Side-chain swaps in an antibody Fv against a SWIM-type domain-containing protein

The target was a SWIM-type domain-containing protein from Thermofilaceae, possibly a single domain of it. Its site was mostly helical, with a short tyrosine-bearing loop, an arginine on one side and an acidic stretch on the other.

Target sequence: MARARSEESRLAWALVRCALYGYCSDKLTEEHGDLLEALSELQASFPDKPAEWFYRATYRLLAGKVERVGNEHWLVKGLAELGDTYPWYNVWVSDGRYRCDCVFRAYGYVRRARICSHIATVMLYRRQLRLRA

Starting Fv: VH: DVQLQESGPSLVKPSQTLSLTCSVTGDSITSNAWSWIRKFPGNRLEYMGYVFPDGDVDYNPSLKSRISITRDTSKNQYYLDLNSVTTEDTATYYCANGGESYWGQGTLVTVSA VL: DIVLTQSPATLSVTPGNSVSLSCRASQSVRNFLHWYQQKSHESPRLLIKYASNLESGIPSRFRGRGRGTRFRLSINSVETEDFGMYFCQQSLYYPPTFGGGTKLEIK

Co-folded model of the target and the binder:
């Protein structure tokens, strides 16, 4: 488990460095091309987000799980190593905007305006599915 | 806004080490990746290498044995050292952030005897 | 290394007309193709990232298209400030590589 998560952490950083900065390898590109392209699309939509935000989203996708449970509603597995205290987080779309219950559970107010890595993970998940289709 | 400025000698003799400094303002060098890029006479551009937020580096394989990129976080600067230069290393040298949305003004370095 | 071939090497245009610049990659780079402008005595300026995403502050007359091995940069109604060098760059394969450039000049 610890070794597998260490490998997933290294892979997540390698993917982010490749997509954002061009630090790639042929193996990485051949094995993860769709996810790399999904990351590039996410970066284009959120150019001001730090590399860590992309890393956390990618790591959640690799080491965790995203499960669609409704038309615009997903569950994102909580990961204790990223500071999560719940086993699952709800991500949904309301009024054309992504929402996550992580802010409400932690703060109970206004912080919902921030785009958390749970939302980012769903955005990557959806883009990757589209690119595979 | 982020600003970058190259500094260093404009003339270097063959076999010596070319050393340049990039001074960064408007961002901490530990919060981003930073690169060196050069433009040869004839408009050919070449990526030289990166330094990452954690201090890790990656170099163009064509320069791997000759290049070193380092940084001084207290001065908010990063550096290029290119060893054993030849006249073929004559170029304009640029520093840039990761993603290359901000570039320095460039500095021409001529390698000649 | 990935070779990017830009054509034409020089493109002469009367201001107000539209142009299209070509970049061809030696193998697929997906959408990891970026465009830069460099005017005389200036640093390169990023215009377009990931084939088609216009950078903040770049005029909408610039448009990027393509995926895989063939890419184009279009400038609708060229303005006098648009003259200079244009470079494509790929970032999917290491090391990142640049094309040889297209010079856009007044006709």
């Amino acid at each position: 488990m610890a070794r597998a998560r260490s490998e997933e952490s290294r892979l997540a950083w390698a993917l982010v460095r490749c997509a954002l900065y061009g630090y790639c390898s042929d193996k990485l590109t051949e094995e993860h091309g769709d996810l790399l392209e999904a990351l590039s699309e996410l970066q284009a939509s959120f150019p001001d987000k730090p590399a860590e935000w992309f890393y956390r989203a990618t790591y959640r996708l690799l080491a965790g799980k995203v499960e669609r449970v409704g038309n615009e509603h997903w569950l994102v597995k909580g990961l204790a190593e990223l500071g999560d205290t719940y086993p699952w987080y709800n991500v949904w779309v309301s009024d054309g905007r992504y929402r996550c219950d992580c802010v409400f559970r932690a703060y109970g107010y206004v912080r919902r305006a921030r785009i958390c890595s749970h939302i980012a993970t769903v955005m990557l998940y959806r883009r990757q599915l589209r690119l595979r289709a | 806004d982020v600003q970058l400025q190259e500094s260093g000698p404009s003339l270097v003799k063959p076999s010596q080490t070319l050393s340049l400094t990039c001074s960064v303002t408007g961002d901490s060098i530990t919060s981003n990746a930073w690169s060196w890029i050069r433009k040869f006479p004839g408009n050919r551009l070449e990526y030289m290498g990166y330094v990452f937020p954690d201090g890790d580096v990656d170099y163009n394989p064509s320069l791997k044995s000759r290049i070193s990129i380092t940084r001084d976080t207290s001065k908010n600067q990063y550096y290029l050292d290119l060893n054993s230069v030849t006249t073929e290393d004559t170029a304009t040298y640029y520093c840039a952030n990761g993603g290359e949305s901000y570039w320095g003004q460039g500095t021409l370095v001529t390698v000649s005897a | 290394d990935i070779v990017l071939t830009q054509s034409p090497a020089t493109l002469s245009v009367t201001p107000g007309n539209s142009v299209s610049l070509s970049c061809r990659a030696s193998q697929s780079v997906r959408n990891f193709l970026h465009w830069y402008q460099q005017k005389s005595h200036e640093s390169p300026r990023l215009l377009i990232k990931y084939a088609s995403n216009l950078e903040s502050g770049i005029p909408s007359r610039f448009r990027g298209r393509g995926r895989g091995t063939r890419f184009r940069l279009s400038i609708n109604s060229v303005e006098t400030e648009d003259f200079g060098m244009y470079f494509c760059q790929q970032s999917l394969y290491y090391p990142p590589t640049f094309g040889g450039g297209t010079k856009l000049e007044i006709k």

HC and LC mark the binder's heavy and light chains, each numbered sequentially. All structures were computed, and every statement about binding is a prediction from a modelled interface, not a measurement. Each mutant was built on the best design so far, called the parent, and compared with it.

With LC K49R/L92Q, predicted binding went down sharply. In the parent, framework residue LC Lys49 grazed target Gln43, while LC Leu92 in CDR-L3 lay against target Thr29 and hydrogen-bonded to it through its backbone. The mutant could not be placed reliably. Polar glutamine may have suited that spot less well than leucine, but the swaps were not separated.

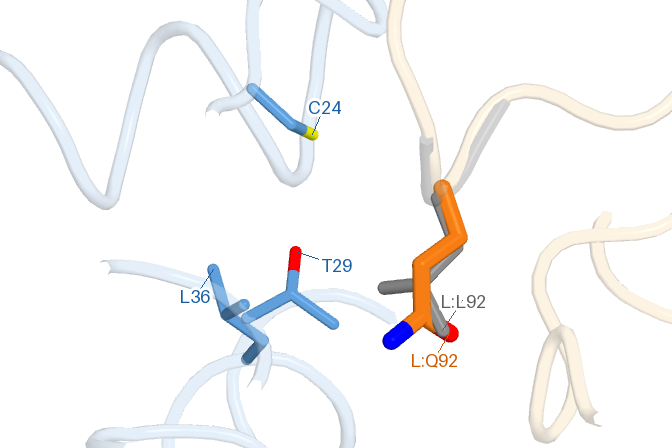
LC L92Q overlaid on the parent's pose near target Cys24, Thr29 and Leu36, with the old side chain gray, the new one orange and target residues blue. In every panel, a dashed line is a polar contact in that particular model; a bond that most other predictions lack is treated as absent in the text.

After HC A33L/LC R30S, the binder was predicted to hold the target far more loosely than the parent did. HC Ala33 in CDR-H1 had rested on target Tyr21. LC Arg30 in CDR-L1 had covered target Gly33 and formed salt bridges with Asp34 and Glu37. No dependable pose emerged. Serine cannot replace those charge pairs, and leucine may have crowded the tyrosine, so either could have been responsible.

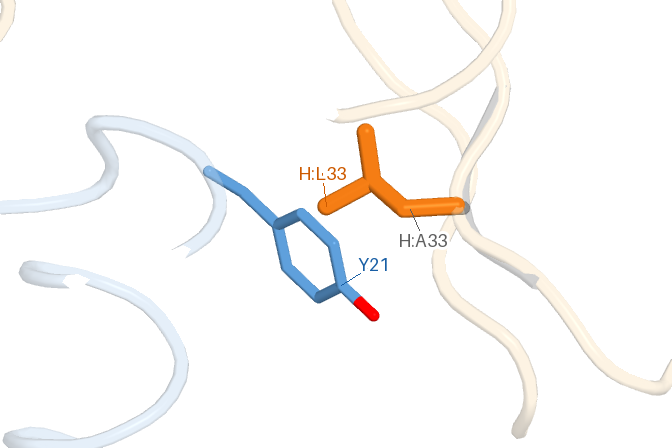
HC A33L overlaid on the parent's pose beside target Tyr21.

Introduced alone, HC A33S severely impaired modelled binding and left the pose uncertain. Serine adds only a hydroxyl, so the cost may have come from burying a polar group where alanine's methyl had met target Tyr21.

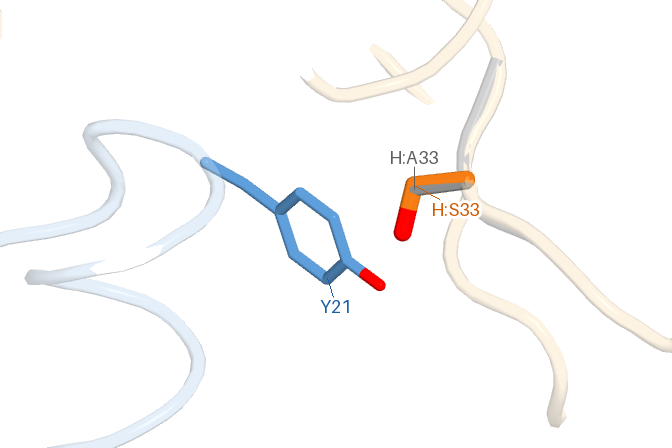
HC A33S superposed on the parent's pose, with target Tyr21.

HC A33S/V57I yielded a far looser binder in the prediction, again without a trustworthy pose. HC Val57 in CDR-H2 had made no lasting target contact, and lengthening it to isoleucine did not rescue the serine swap beside target Tyr21.

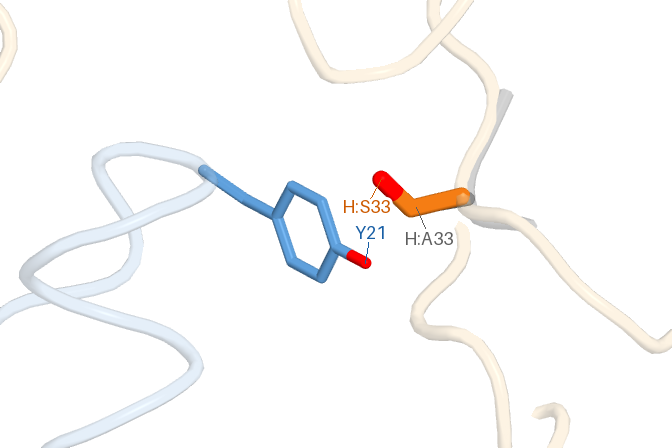
The HC A33S swap of this mutant, laid onto the parent's pose next to target Tyr21.

The predicted consequence of HC G98F/LC F32L was greatly weakened binding. HC Gly98 in CDR-H3 had just brushed target Tyr21, whereas LC Phe32 in CDR-L1 had nestled among target Ala19, Leu36, Glu37 and Ser40. The new contacts could not be established. Leucine may have filled that patch less fully than a flat ring, or a phenylalanine may not have fitted in glycine's place.

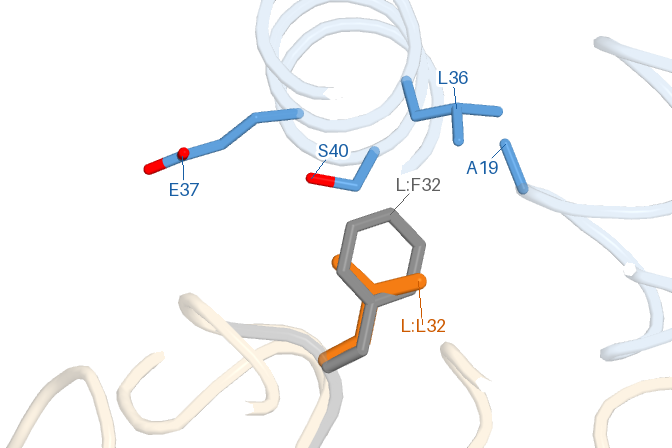
LC F32L overlaid on the parent's pose among target Ala19, Leu36, Glu37 and Ser40.

The binder was next changed by HC G99Q/LC S91T, and computed binding was impaired. HC Gln99 in CDR-H3 only skimmed target Leu20 and Tyr21, as the glycine had. LC Thr91 in CDR-L3 kept serine's faint contact with target Gly22 and Cys24 but not Cys18. Nearby, LC Tyr94 came off target Tyr23, suggesting that the added bulk disturbed existing packing without supplying any of its own.

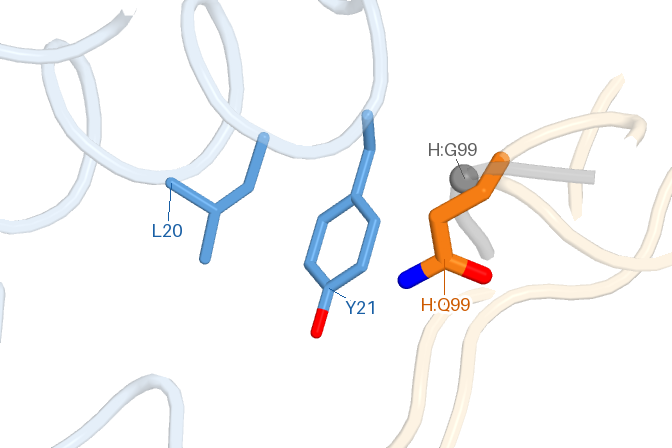
HC G99Q with target Leu20 and Tyr21.

With LC P96I, predicted binding went down. LC Pro96 in CDR-L3 had lain just within reach of target Gly22, and the mutant had no well-defined pose. Proline restricts the backbone, so replacing it may have unsettled the loop in this sequence context.

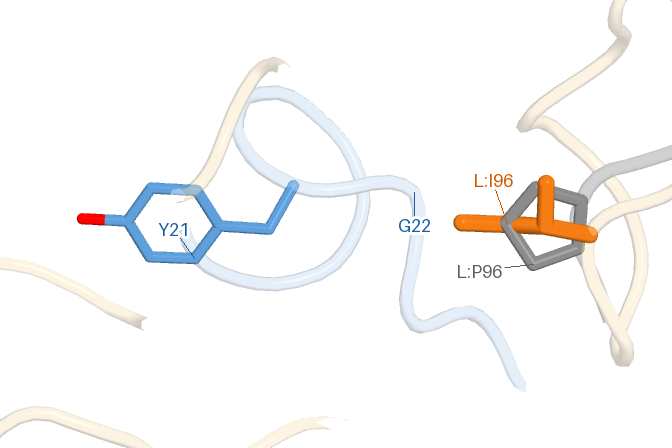
LC P96I with target Tyr21 and Gly22.

After LC R30L/S91D, the modelled hold on the target was much looser than the parent's, and the placement was unreliable. Leucine removed the charge that had paired with target Asp34 and Glu37. Aspartate put a negative charge where LC Ser91 had lightly met uncharged target Cys18, Gly22 and Cys24. Both were plausible costs, though neither was isolated.

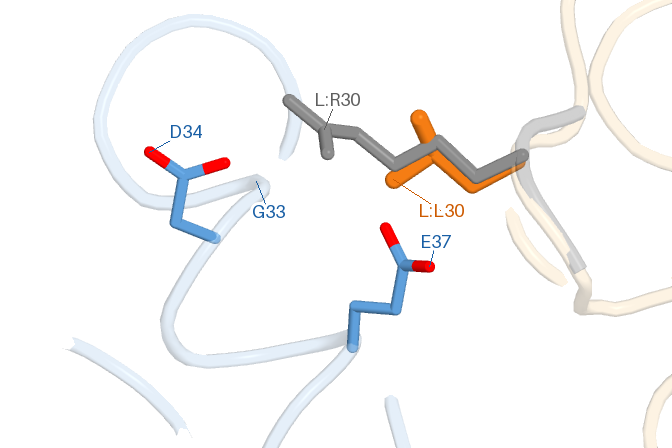
LC R30L laid onto the parent's pose by target Gly33, Asp34 and Glu37.

When introduced into the parent, LC L92F strongly impaired predicted binding. No firm pose showed what became of leucine's packing and backbone hydrogen bond at target Thr29. Phenylalanine is also hydrophobic, so size and shape probably mattered here.

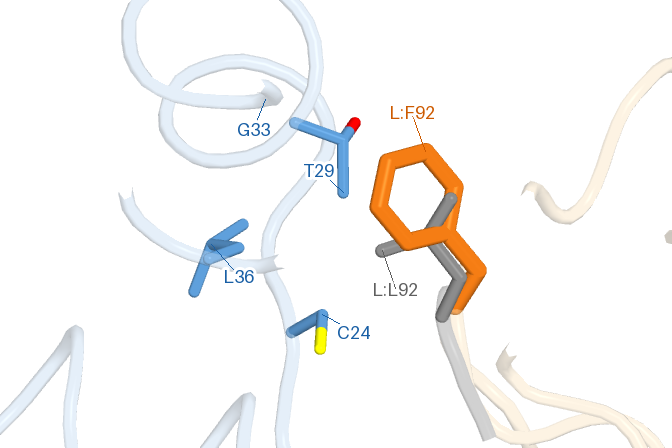
LC L92F with target Cys24, Thr29, Gly33 and Leu36.

HC G98V/LC Y94R yielded what was computed to be a looser binder, with uncertain geometry. Valine added a branched side chain where glycine had grazed target Tyr21, and arginine replaced the CDR-L3 ring that had leaned on target Tyr23. Crowding or lost aromatic packing could each have contributed.

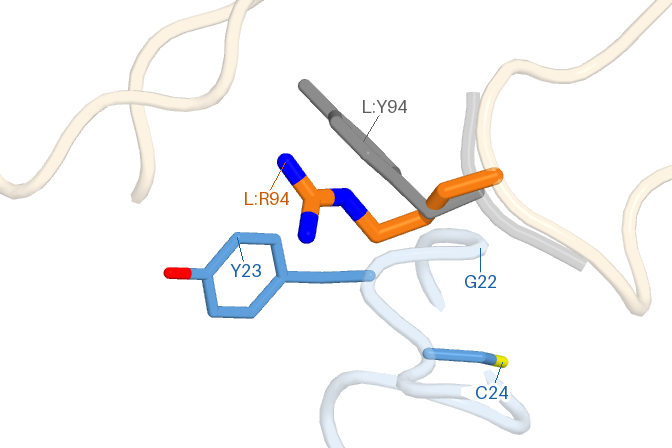
LC Y94R with target Gly22, Tyr23 and Cys24.

The predicted consequence of HC V57T/E100L was greatly strengthened binding. Neither position touched the target consistently before or after, so the contacts did not explain it. Removing a negative charge from CDR-H3 might have helped against a partly acidic site, but the credit belonged to the pair. This mutant became the parent.

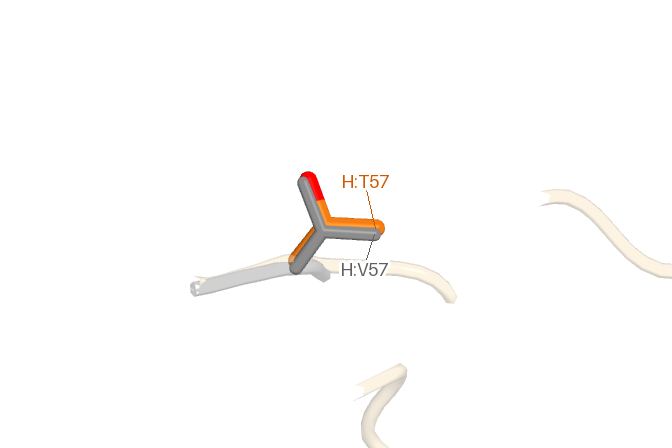
HC V57T, with no target residue near enough to be drawn.

That parent was changed by LC Y94F/P96I, and enhanced binding followed in the model. LC Phe94 gave up tyrosine's packing against target Tyr23 for glancing contact with Gly22 and Cys24. LC Ile96 brushed target Tyr21 as well as Gly22, while HC Ala33 lost its packing against that tyrosine. These contacts offered no clear reason for the gain. Since LC P96I alone had been unfavorable, its effect may have depended on LC Phe94 or the new HC background, or been outweighed. Both swaps were carried forward.

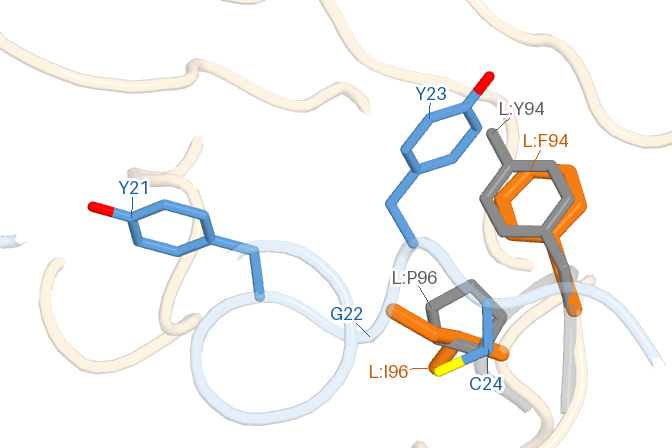
LC Y94F/P96I with target Tyr21, Gly22, Tyr23 and Cys24.

With HC A33S on this new parent, predicted binding fell steeply and the pose became unreliable. HC Ala33 had no persistent target contact here, so loss of direct packing could not be the whole explanation. The hydroxyl may have been poorly accommodated within the binder's own combining site.

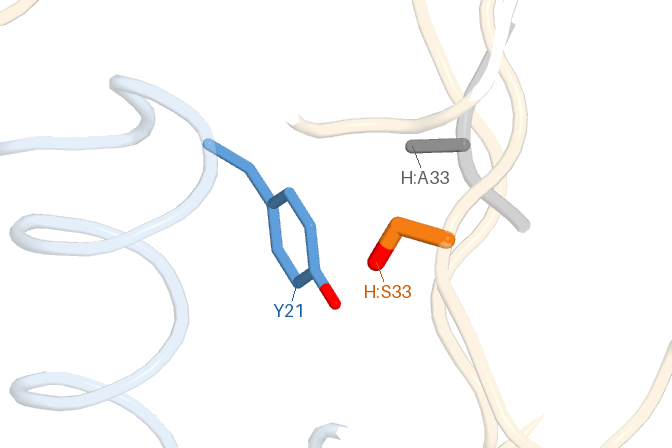
HC A33S with target Tyr21.

After LC Y93V, the binder was expected to hold on far more loosely than the parent. LC Tyr93 in CDR-L3 had packed against target Thr29, a contact the shorter valine did not maintain. LC Leu92 also lost its backbone hydrogen bond to that threonine, and LC Asn31 its packing against target Glu37. HC Ala33 regained target Tyr21, but this did not compensate. The ring probably helped seat the surrounding LC loops.

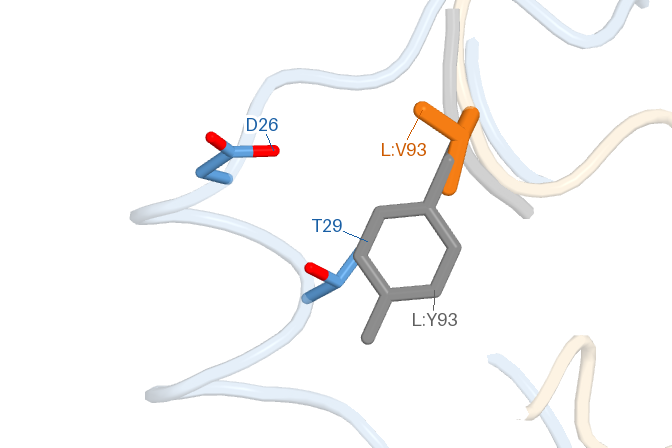
LC Y93V with target Asp26 and Thr29.

When introduced into the parent, HC P53L improved predicted binding. Neither proline nor leucine at this CDR-H2 position made sustained target contact. However, neighboring HC Phe52 gained packing against target Trp13, HC Ala33 returned to target Tyr21, and LC Ile96 settled onto target Gly22. Removing the proline may have let the loop sit more snugly, and the swap was kept.

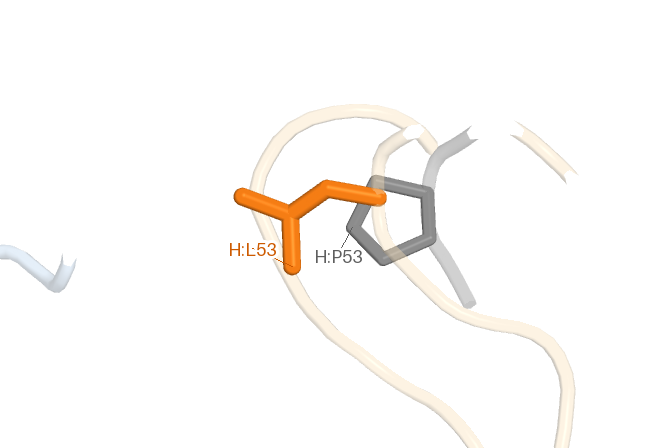
HC P53L, with no target residue close enough to show.

The best design overall carried HC P53L/V57T/E100L and LC Y94F/P96I. It had a confidently modelled interface and was predicted to bind far better than the starting Fv.

Final Fv: VH: DVQLQESGPSLVKPSQTLSLTCSVTGDSITSNAWSWIRKFPGNRLEYMGYVFLDGDTDYNPSLKSRISITRDTSKNQYYLDLNSVTTEDTATYYCANGGLSYWGQGTLVTVSA VL: DIVLTQSPATLSVTPGNSVSLSCRASQSVRNFLHWYQQKSHESPRLLIKYASNLESGIPSRFRGRGRGTRFRLSINSVETEDFGMYFCQQSLYFPITFGGGTKLEIK

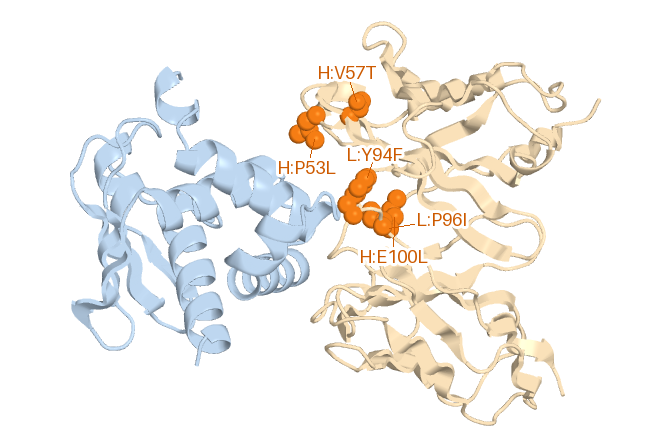
The whole final complex, with the target pale blue, the binder pale orange and side chains that differ from the start as orange spheres.

Taken together, the predictions favored complementary charges flanking aromatic packing. In the final model, LC Arg30 paired with target Asp34 and Glu37, LC Arg67 with Glu37, and HC Asp54 and Asp56 with target Arg17. The ring of HC Phe52 met target Trp13, Arg17, Tyr21 and Tyr23, supported by HC Tyr50 and the small, nonpolar HC Ala33. LC Phe32 covered the patch around target Leu36, while LC Leu92 and Tyr93 held target Thr29. LC Asn31, Lys49 and Tyr50 supplied hydrogen bonds to target Ser40, Gln43 and the Ala19 backbone, respectively.

The predictions most clearly disfavored serine at HC 33, phenylalanine at LC 92 and valine at LC 93. On the weaker evidence of paired swaps, they also argued against removing LC Arg30 or Phe32, or enlarging HC Gly98, HC Gly99 or LC Ser91. They favored keeping the main contacts and adjusting the loops around them, with leucine at HC 53, threonine and leucine together at HC 57 and 100, and phenylalanine and isoleucine together at LC 94 and 96.